# Building an antibody interface on a helical face of an LprI-type domain

The chemical problem here is a mixed surface. The target presents helices whose exposed side chains include tryptophans, tyrosines and small aliphatics, with arginines and acids set among them. A binder has to cover the greasy parts closely without burying a charge, its own or the target's, that is left without a partner.

The target is the lysozyme inhibitor LprI N-terminal domain-containing protein from Hypericibacter adhaerens, possibly one domain of it. The binder is an antibody Fv. These structures are predictions, and the binding outcomes were derived from those predicted interfaces, not from any experiment.

Target: MLAAVLAGATFARAEAGSSERDQQYAAWRDTYYGANVIEYCGLVSEEVKDGFRRKVRFLRAWSELPPAIEWRIRVWAAVRADYQYLDHSLGGHRIWCESDGLTAVRSFLAFRERELAKEAGE

Starting design (VH, then VL): VH: EVQLVESGGGVVQPGGSLRLSCAASGFTLSGQYMHWVRQAPGKGLEWVSVILALGSYKYYADSVKGRFSISRDDSKNSLYLQMNSLRTEDTALYYCAKDTRWGIDSNDRFLFAIDVWGQGTTVTVSS VL: QSVLTQPPSASGTPGQRVTISCSGSSSNFGSPYINWYQQLPGTAPKLLIYSNNKRPSGVPDRFSGSKSGTSASLAISGLQSEDEADYYCAAYENGVFPVFGGGTKLTVL

In silico complex, binder last:
């Protein structure tokens, strides 16, 4: 309750400082990058997709970006994932999928579980 | 002996269509980011489109979005640009171009550059 | 959406040093790296400088690049008549979208 109220009030204000804006952009980038890595690594599941959709809804409420800026972030995330997929020569893609891929899976599943727990305790 | 050779240019009326082709030789197209860049007569360079290495992601300049479609066929070592609903302002020399993909720096900034250009194919849209 | 501004023309005499400026900034998500292209009359562009100050194989060391903040510069020392060309600076928007400056026509007097 307290953390959610402080976060909502802080992030509801437009024209946040550069440090807060950097945090908002990073959250969007990590979310879209993680989604792309999951796709490239074949780690998609219905639960992971649900976690991703829930995370994007949260980000829009917390840090609404102009559509053009969100699109730029999605492009960057796609390019980074595509580059990393192609750049992994030693051990193929396995090391990358076991690091960035599993990190993204855990993040989306944990977010989903927290939201489901909230809904059930309502 | 790295080369890109464009073809398929010509003269068309407004509303017409053309399909440009680009044959790559001296390197494997697979794994490369490929661009179309155009240059109107007497004007500067204008980026048109890019296709990423896996072909899943394609991006377009706002001026051509919805009218142009980039594609690749790695088995033929070839890049394509389908141009529909052509307008007089699309008149230009169209270059096929290869991106380097040299790296990502320690701050996650891309170290990209276009390192190979074709000679271009001319598209003229006039009544 | 970034705009890269170049002077429309520059000139020099053989043996001189000439600089061509490129000013402006990429977006917050653009690459901070400036590339330079040379376009000789009637030919395709050629990569001249990448990553602000690096030369591809085959480009003479009399071509050099620099960048400070939102300003970049191409320098040509020991100017030669064959350097008469159009020069374009470029940056990437959103990591993969090249944005070109308007170009500078260099005349060698």
């Amino acid at each position: 309750m307290l953390a959610a109220v402080l976060a909502g009030a802080t992030f509801a204000r437009a024209e946040a400082g550069s440090s807060e804006r950097d945090q908002q952009y990073a959250a969007w980038r990590d979310t879209y990058y993680g989604a792309n890595v999951i796709e490239y690594c074949g780690l998609v599941s219905e639960e992971v997709k649900d976690g991703f959709r829930r995370k994007v809804r949260f980000l829009r409420a917390w840090s609404e970006l102009p559509p053009a800026i969100e699109w730029r972030i999605r492009v960057w995330a796609a390019v980074r994932a595509d580059y990393q997929y192609l750049d992994h020569s030693l051990g193929g893609h396995r090391i990358w999928c076991e690091s960035d891929g599993l990190t993204a899976v855990r993040s989306f599943l944990a977010f989903r579980e927290r939201e489901l727990a909230k809904e059930a305790g309502e | 002996e790295v080369q890109l050779v464009e073809s398929g240019g010509g003269v068309v009326q407004p509303g017409g269509s053309l399909r440009l082709s680009c044959a790559a030789s001296g390197f494997t197209l697979s794994g490369q980011y490929m661009h179309w860049v155009r240059q109107a007569p007497g004007k500067g360079l204008e980026w048109v489109s890019v296709i990423l290495a896996l072909g899943s992601y394609k991006y377009y300049a706002d001026s051509v979005k919805g009218r142009f479609s980039i594609s690749r066929d790695d088995s033929k070592n070839s890049l394509y640009l389908q141009m529909n609903s052509l307008r007089t302002e699309d008149t230009a020399l169209y270059y096929c171009a290869k991106d380097t993909r040299w790296g990502i720096d320690s701050n996650d900034r891309f170290l990209f550059a276009i390192d190979v250009w074709g000679q271009g194919t001319t598209v003229t849209v006039s009544s | 959406q970034s705009v890269l501004t170049q002077p429309p023309s520059a000139s020099g005499t053989p043996g001189q040093r000439v600089t061509i400026s490129c000013s402006g900034s990429s977006s917050n998500f653009g690459s901070p790296y400036i590339n330079w292209y040379q376009q000789l009359p009637g030919t395709a562009p050629k990569l001249l400088i990448y990553s602000n100050n690096k030369r591809p194989s085959g480009v003479p060391d009399r071509f050099s690049g620099s960048k400070s903040g939102t300003s970049a510069s191409l320098a040509i020392s020991g100017l030669q008549s064959e350097d008469e060309a159009d020069y374009y600076c470029a940056a990437y928007e959103n990591g993969v979208f090249p944005v070109f400056g308007g170009g500078t026509k260099l005349t060698v007097l």

Numbering runs sequentially along each chain. H: and L: mark the binder's heavy and light chains; residues without a prefix belong to the target.

In the starting model, CDR-H2 lay across N36, Y40, V75, A78, V79 and D82. CDR-H3 covered W76, V79, R80 and Y83, and CDR-L3 sat over W71, R72, V75 and V79. H:Y33 in CDR-H1 hydrogen-bonded to D82. "The incumbent" below means the best design so far.

## Around V75, V79 and D82: CDR-L3, CDR-H2 and the heavy-chain loops beside them

The first variant carried the mutation L:V96Y, in CDR-L3. Predicted affinity fell, and the starting design stayed the incumbent. L:V96 had rested against V79, a small hydrophobic contact. The tyrosine could not be placed with confidence, so its contacts can't be read; a plausible reason is that the larger, partly polar side chain fitted poorly where a compact aliphatic had been.

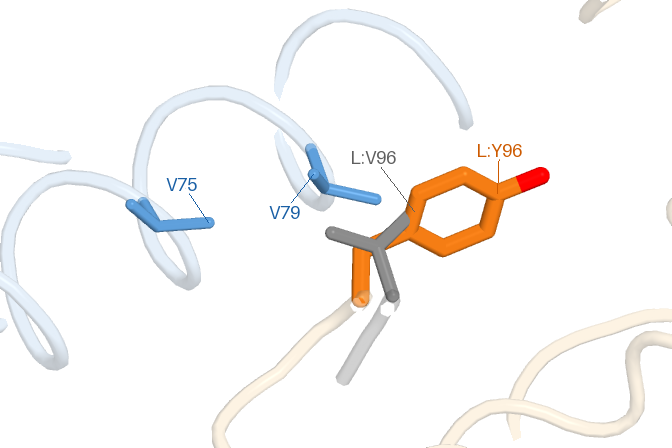
L:V96Y beside V75 and V79, with the old side chain gray, the new one orange and the target blue. Here and below, any dashes link polar atoms that lie close in one sampled model; a bond that most other predictions lack is treated as absent in the text.

The next variant, H:Y59F in CDR-H2, left predicted affinity essentially unchanged, so it was not carried forward. Both the tyrosine and the phenylalanine lay against V75. The mutation removes only a hydroxyl, which suggests that the ring did most of the work here. Elsewhere, L:S27 picked up a hydrogen bond to R72, with no visible benefit.

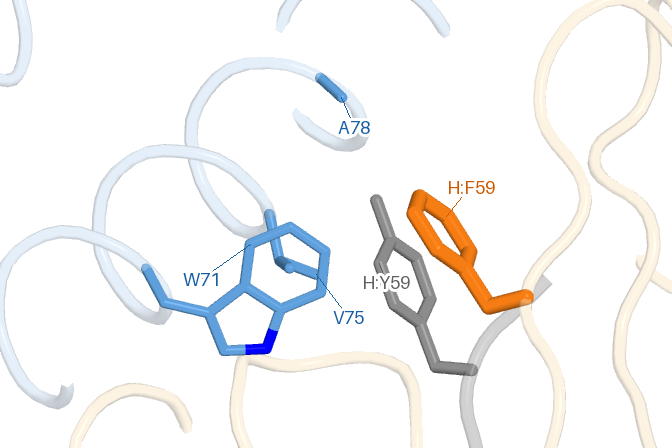
H:Y59F in CDR-H2, shown with W71, V75 and A78.

H:Y33K, in CDR-H1, also brought no real change in predicted affinity, and the incumbent held. The tyrosine's contact and hydrogen bond with D82 disappeared, and the lysine made no lasting contact of its own, despite the acid nearby. Meanwhile the backbone of H:L54 formed a hydrogen bond to D82 and H:L52 reached A78. Those gains may have offset the loss.

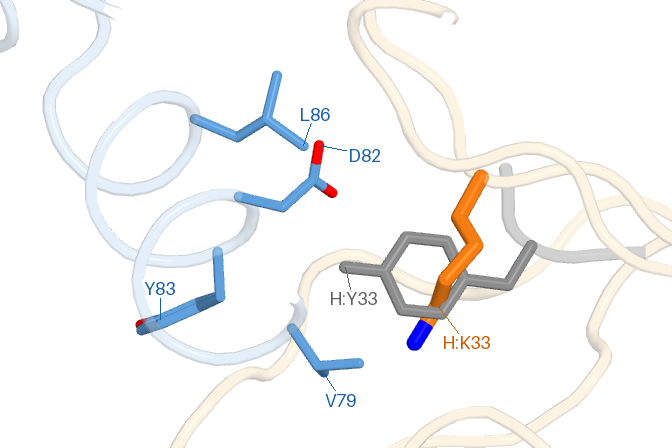
H:Y33K in CDR-H1, shown with V79, D82, Y83 and L86.

Back at CDR-H2, H:Y59I lowered predicted affinity and was dropped. Isoleucine is hydrophobic, as phenylalanine is, but it has no ring. Its position was not predicted confidently, so the contact with V75 can't be compared directly. Set beside the neutral H:Y59F, the result suggests that an aromatic side chain matters more here than hydrophobicity alone.

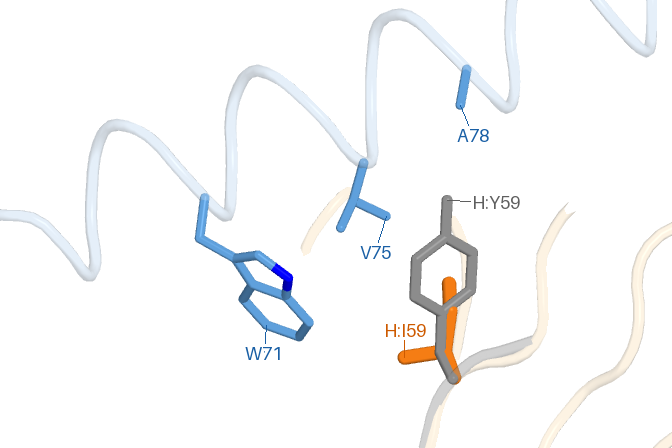
H:Y59I laid onto the earlier design's pose, with W71, V75 and A78.

With H:R101K, in CDR-H3, predicted affinity held level, and the arginine stayed in the incumbent. Arginine and lysine both lay along Y83 and L86. Since each is a long side chain with a positive charge, the swap probably changed little of what the target met.

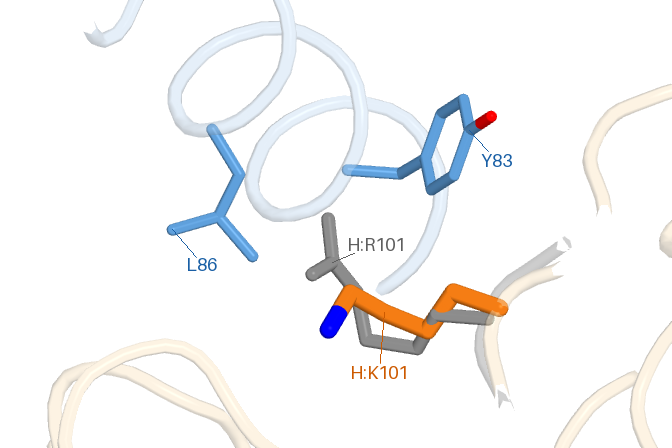
H:R101K in CDR-H3, shown with Y83 and L86.

## CDR-L3 over W71, V75 and W76

L:G95V raised predicted affinity and became the new incumbent. The glycine had no lasting contact with the target, whereas the valine touched V75, W76 and V79. A likely reason is that a small aliphatic added hydrophobic burial among nonpolar neighbors. The pose also shifted, bringing H:F110 to Y83 and L:F29 to R72, so the new side chain may not account for the whole gain.

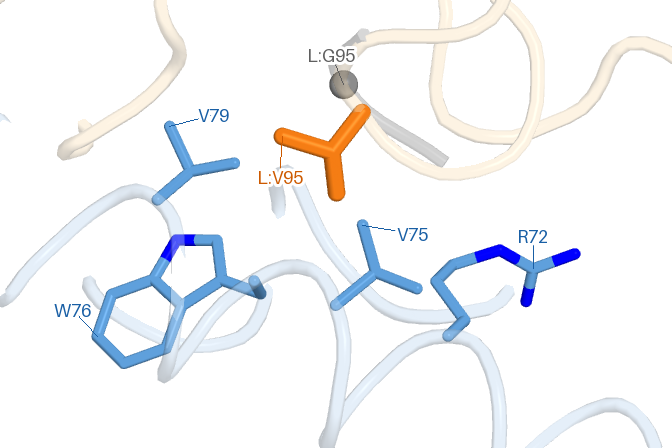
L:G95V, with the old binder laid onto the new pose, beside R72, V75, W76 and V79.

On that background, L:F97I made no appreciable difference to predicted affinity, and the phenylalanine was kept. L:F97 had touched W71 and V75; the isoleucine held W71 but lost V75. Because L:V95 already covered V75, the lost contact may have been partly redundant.

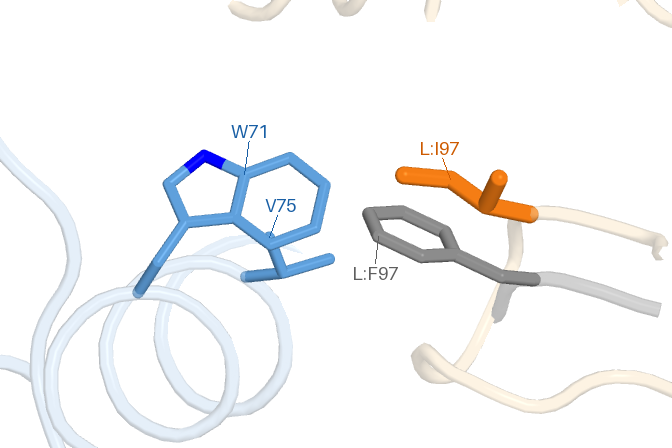
L:F97I in CDR-L3, shown with W71 and V75.

L:N94W/V95M changed two neighboring residues at once, and predicted affinity fell sharply. The incumbent kept L:N94 and L:V95. The asparagine had hydrogen-bonded to R72, while the tryptophan made only slight contact with R72 and W76. The methionine touched W71, R72 and V75 but gave up W76 and V79, and both H:F110 and L:F97 lost contacts as well. The two larger side chains may have crowded the loop, but with no single-mutation variant the blame can't be divided.

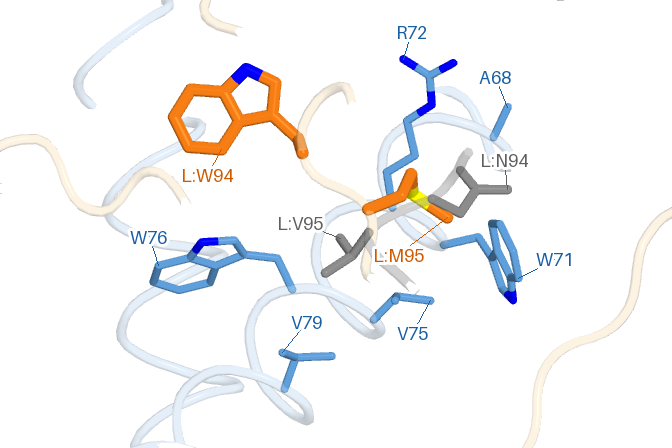
L:N94W/V95M, shown with A68, W71, R72, V75, W76 and V79.

## CDR-H2 and CDR-H3 along N36, V79 and Y83

H:Y57H/R101Y paired a CDR-H2 mutation with one in CDR-H3. Predicted affinity rose, and both mutations entered the incumbent. H:H57 kept the hydrogen bond to N36 and the contact with A78 but gave up Y40. H:Y101 stayed on Y83 but left L86. Around them, H:Y33 gained V79 and Y83 and the backbone of H:A53 bonded to D82, while H:L52, H:I104 and H:F110 each lost a contact. The contacts don't show which mutation helped, or whether both were needed.

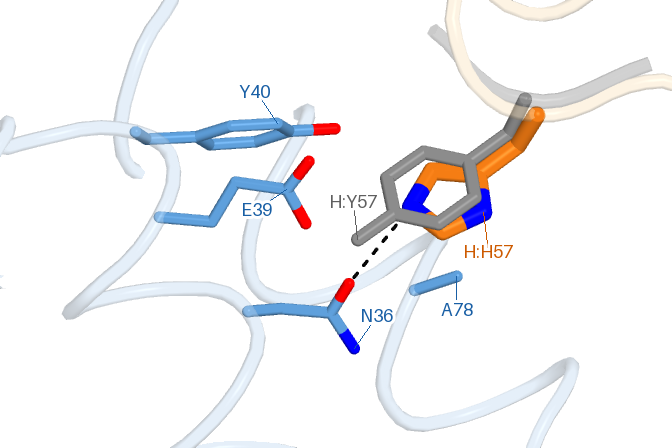
H:Y57H, the CDR-H2 half of the pair, shown with N36, E39, Y40 and A78.

In CDR-H3, H:F110L reduced predicted affinity, so the phenylalanine stayed. It had covered W76, V79 and R80, while the leucine reached only V79. Losing the broad aromatic ring is the likeliest cause. H:D108 also let go of W76, and the H:A53 backbone bond to D82 was lost; a new contact from H:L52 to D82 did not make up for this.

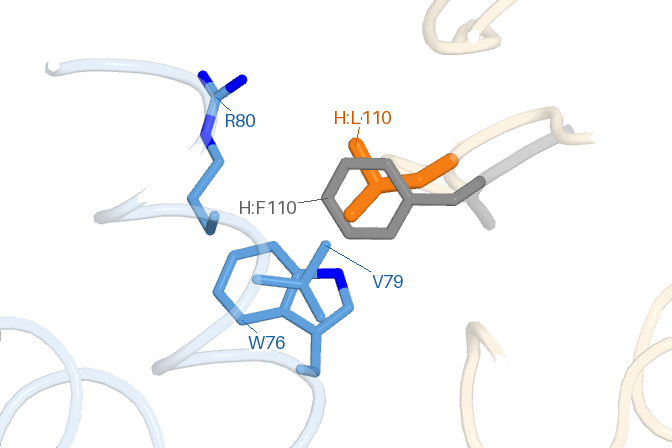
H:F110L in CDR-H3, shown with W76, V79 and R80.

H:F112E, two residues along, likewise brought predicted affinity down and was not kept. The phenylalanine had rested on V79 and Y83. The glutamate hydrogen-bonded to Y83 but no longer covered V79. An acid is a poor substitute for a hydrophobic ring beside valine, which probably outweighed the new polar bond. Small gains by H:F110, L:N28 and L:F29 did not rescue it.

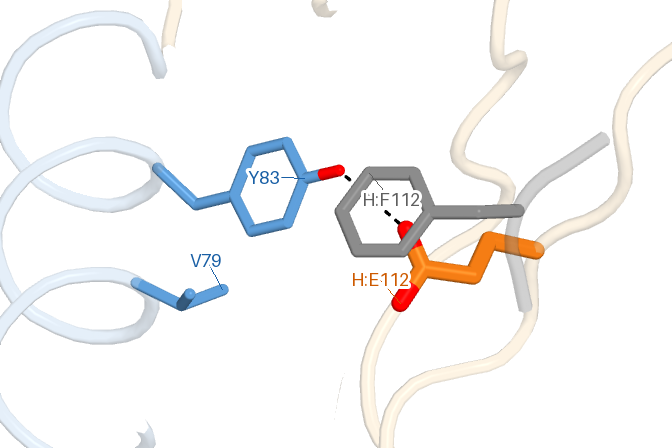
H:F112E in CDR-H3, shown with V79 and Y83.

## CDR-H1 and CDR-L1 at the edges

H:Y33N returned to CDR-H1, and predicted affinity rose, making this variant the incumbent. On paper the direct contacts got worse: the tyrosine had touched V79, D82 and Y83 and hydrogen-bonded to D82, whereas the asparagine only grazed Y83. In exchange, H:L54 gained a backbone hydrogen bond to D82 and a contact with L86, as H:A53 left L86. The smaller side chain may have let CDR-H2 settle better, though the contacts alone don't fully explain the gain.

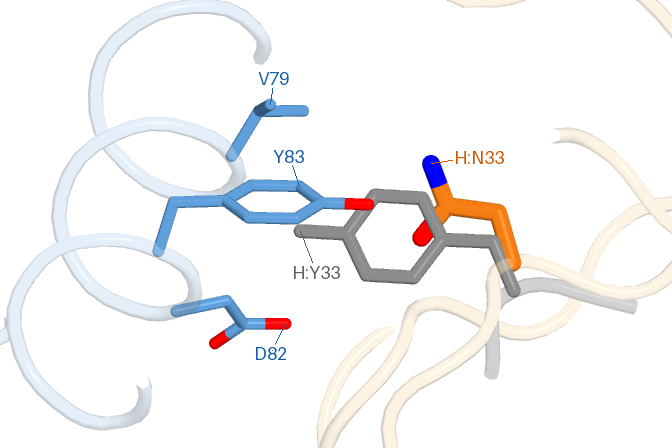
H:Y33N in CDR-H1, shown with V79, D82 and Y83.

H:G31D, close by in the same loop, cost predicted affinity and was rejected. Glycine and aspartate both made only light contact with Y83 and L86. The new negative charge found no partner there, which may be why it was unfavorable. H:L52 lost A78, the H:L54 backbone bond to D82 disappeared, and L:V96 came away from V79; L:N94 gained W71.

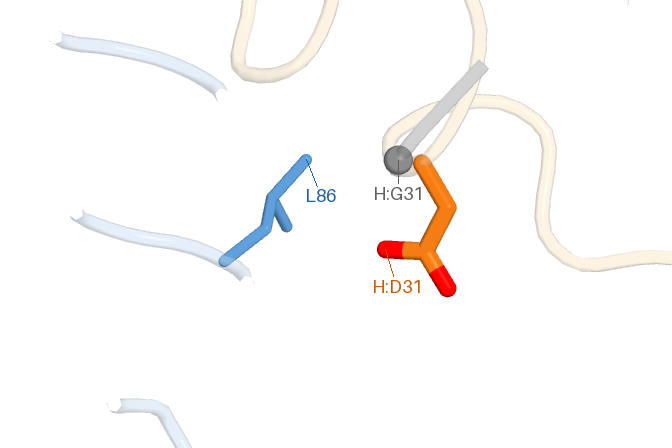
H:G31D in CDR-H1, shown with L86.

L:S31G, in CDR-L1, was neutral for predicted affinity, and the serine remained. Neither residue had a lasting contact with the target, so a small effect is unsurprising. The model did lose a salt bridge between H:D108 and R29 and the contact between L:N94 and R72, apparently without a net penalty.

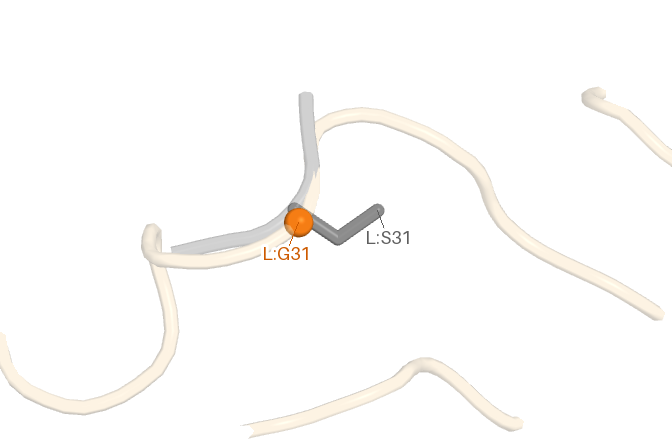
L:S31G in CDR-L1, with no target residue close enough to be drawn.

## CDR-H2 from W71 to Y40

H:Y59R put a charge where the ring had been, and predicted affinity dropped steeply. The incumbent kept its tyrosine, which by now touched both W71 and V75. The arginine held W71 but lost V75. The whole pose shifted: H:L52 lost A78, H:H57 lost its hydrogen bond to N36, and L:V95 lost V79, while L:V96 gained V75. A positive charge probably suited this largely hydrophobic spot badly.

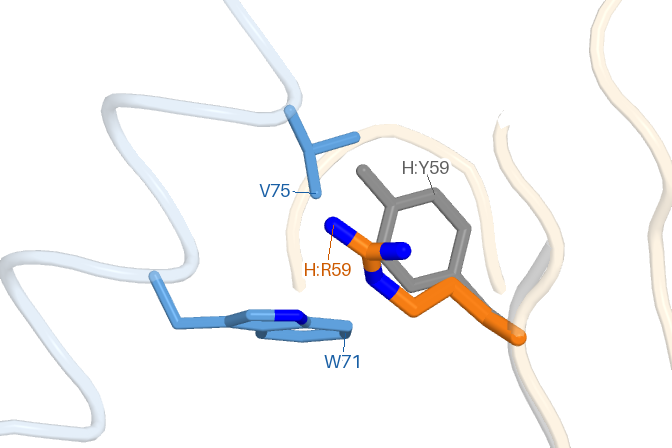
H:Y59R, with the old binder laid onto the new pose, beside W71 and V75.

H:S56Y, at the other side of CDR-H2, improved predicted affinity and replaced the incumbent. The serine had touched only Y40; the tyrosine covered Y40 and E39, and H:H57 gained a hydrogen bond to Y40. The larger aromatic surface is a reasonable explanation. The H:D108 salt bridge with R29 and the L:N94 contact with R72 were lost here too, yet the prediction still improved.

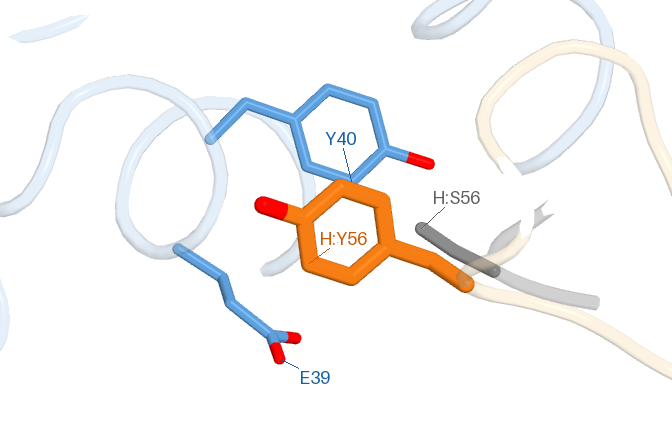
H:S56Y in CDR-H2, shown with E39 and Y40.

## The resulting design

That variant was the overall best. It combined L:G95V, H:Y57H/R101Y, H:Y33N and H:S56Y, and its predicted affinity was far above that of the starting design. Its interface was modelled with confidence, but whether it binds in reality is unknown.

Best design (VH, then VL): VH: EVQLVESGGGVVQPGGSLRLSCAASGFTLSGQNMHWVRQAPGKGLEWVSVILALGYHKYYADSVKGRFSISRDDSKNSLYLQMNSLRTEDTALYYCAKDTYWGIDSNDRFLFAIDVWGQGTTVTVSS VL: QSVLTQPPSASGTPGQRVTISCSGSSSNFGSPYINWYQQLPGTAPKLLIYSNNKRPSGVPDRFSGSKSGTSASLAISGLQSEDEADYYCAAYENVVFPVFGGGTKLTVL

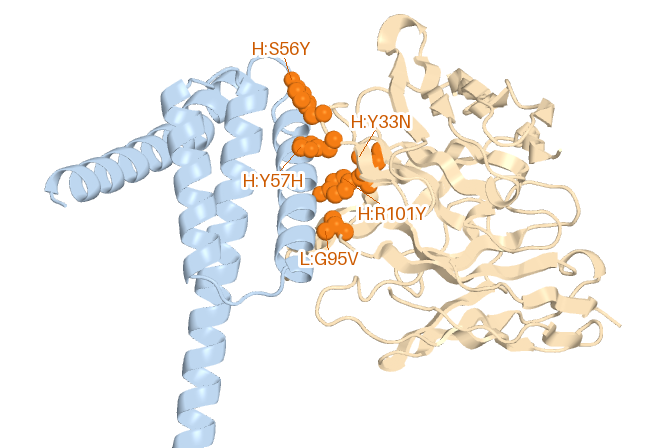
The whole final complex, target pale blue and binder pale orange, with side chains that differ from the start as orange spheres.

## What this target wants from a binder

The predictions favored hydrophobic and aromatic cover over the central helical face, with polar contacts toward its edges. At H:59, over W71 and V75, they favored an aromatic ring: tyrosine and phenylalanine were equivalent, isoleucine was worse and arginine much worse. H:F110 and H:F112 were best left as phenylalanines over W76, V79 and Y83; leucine at the first and glutamate at the second both cost predicted affinity.

In CDR-L3, small aliphatics did well. Valine at L:95 filled a gap beside V75, W76 and V79, and valine at L:96 was preferred to tyrosine. Bulk at L:94 and L:95 together was strongly disfavored, though which residue did the harm is unresolved. L:97 accepted either phenylalanine or isoleucine.

Around N36, E39 and Y40, tyrosine at H:56 was favored. Histidine at H:57 kept a hydrogen bond to N36, but its benefit can't be separated from that of tyrosine at H:101, where arginine and lysine had earlier been interchangeable.

CDR-H1 did not need a large contact of its own. At H:33, lysine matched tyrosine in the starting background and asparagine beat it in a later one, while an added acid at H:31 was unfavorable. The backbone of CDR-H2 could meet D82 instead.

The main things to avoid are charges set against the valines and tryptophans, and the loss of a ring at H:59 or H:110. Salt bridges and polar contacts at the rim, such as those to R29 and R72, looked less critical: two variants lost both without a predicted penalty.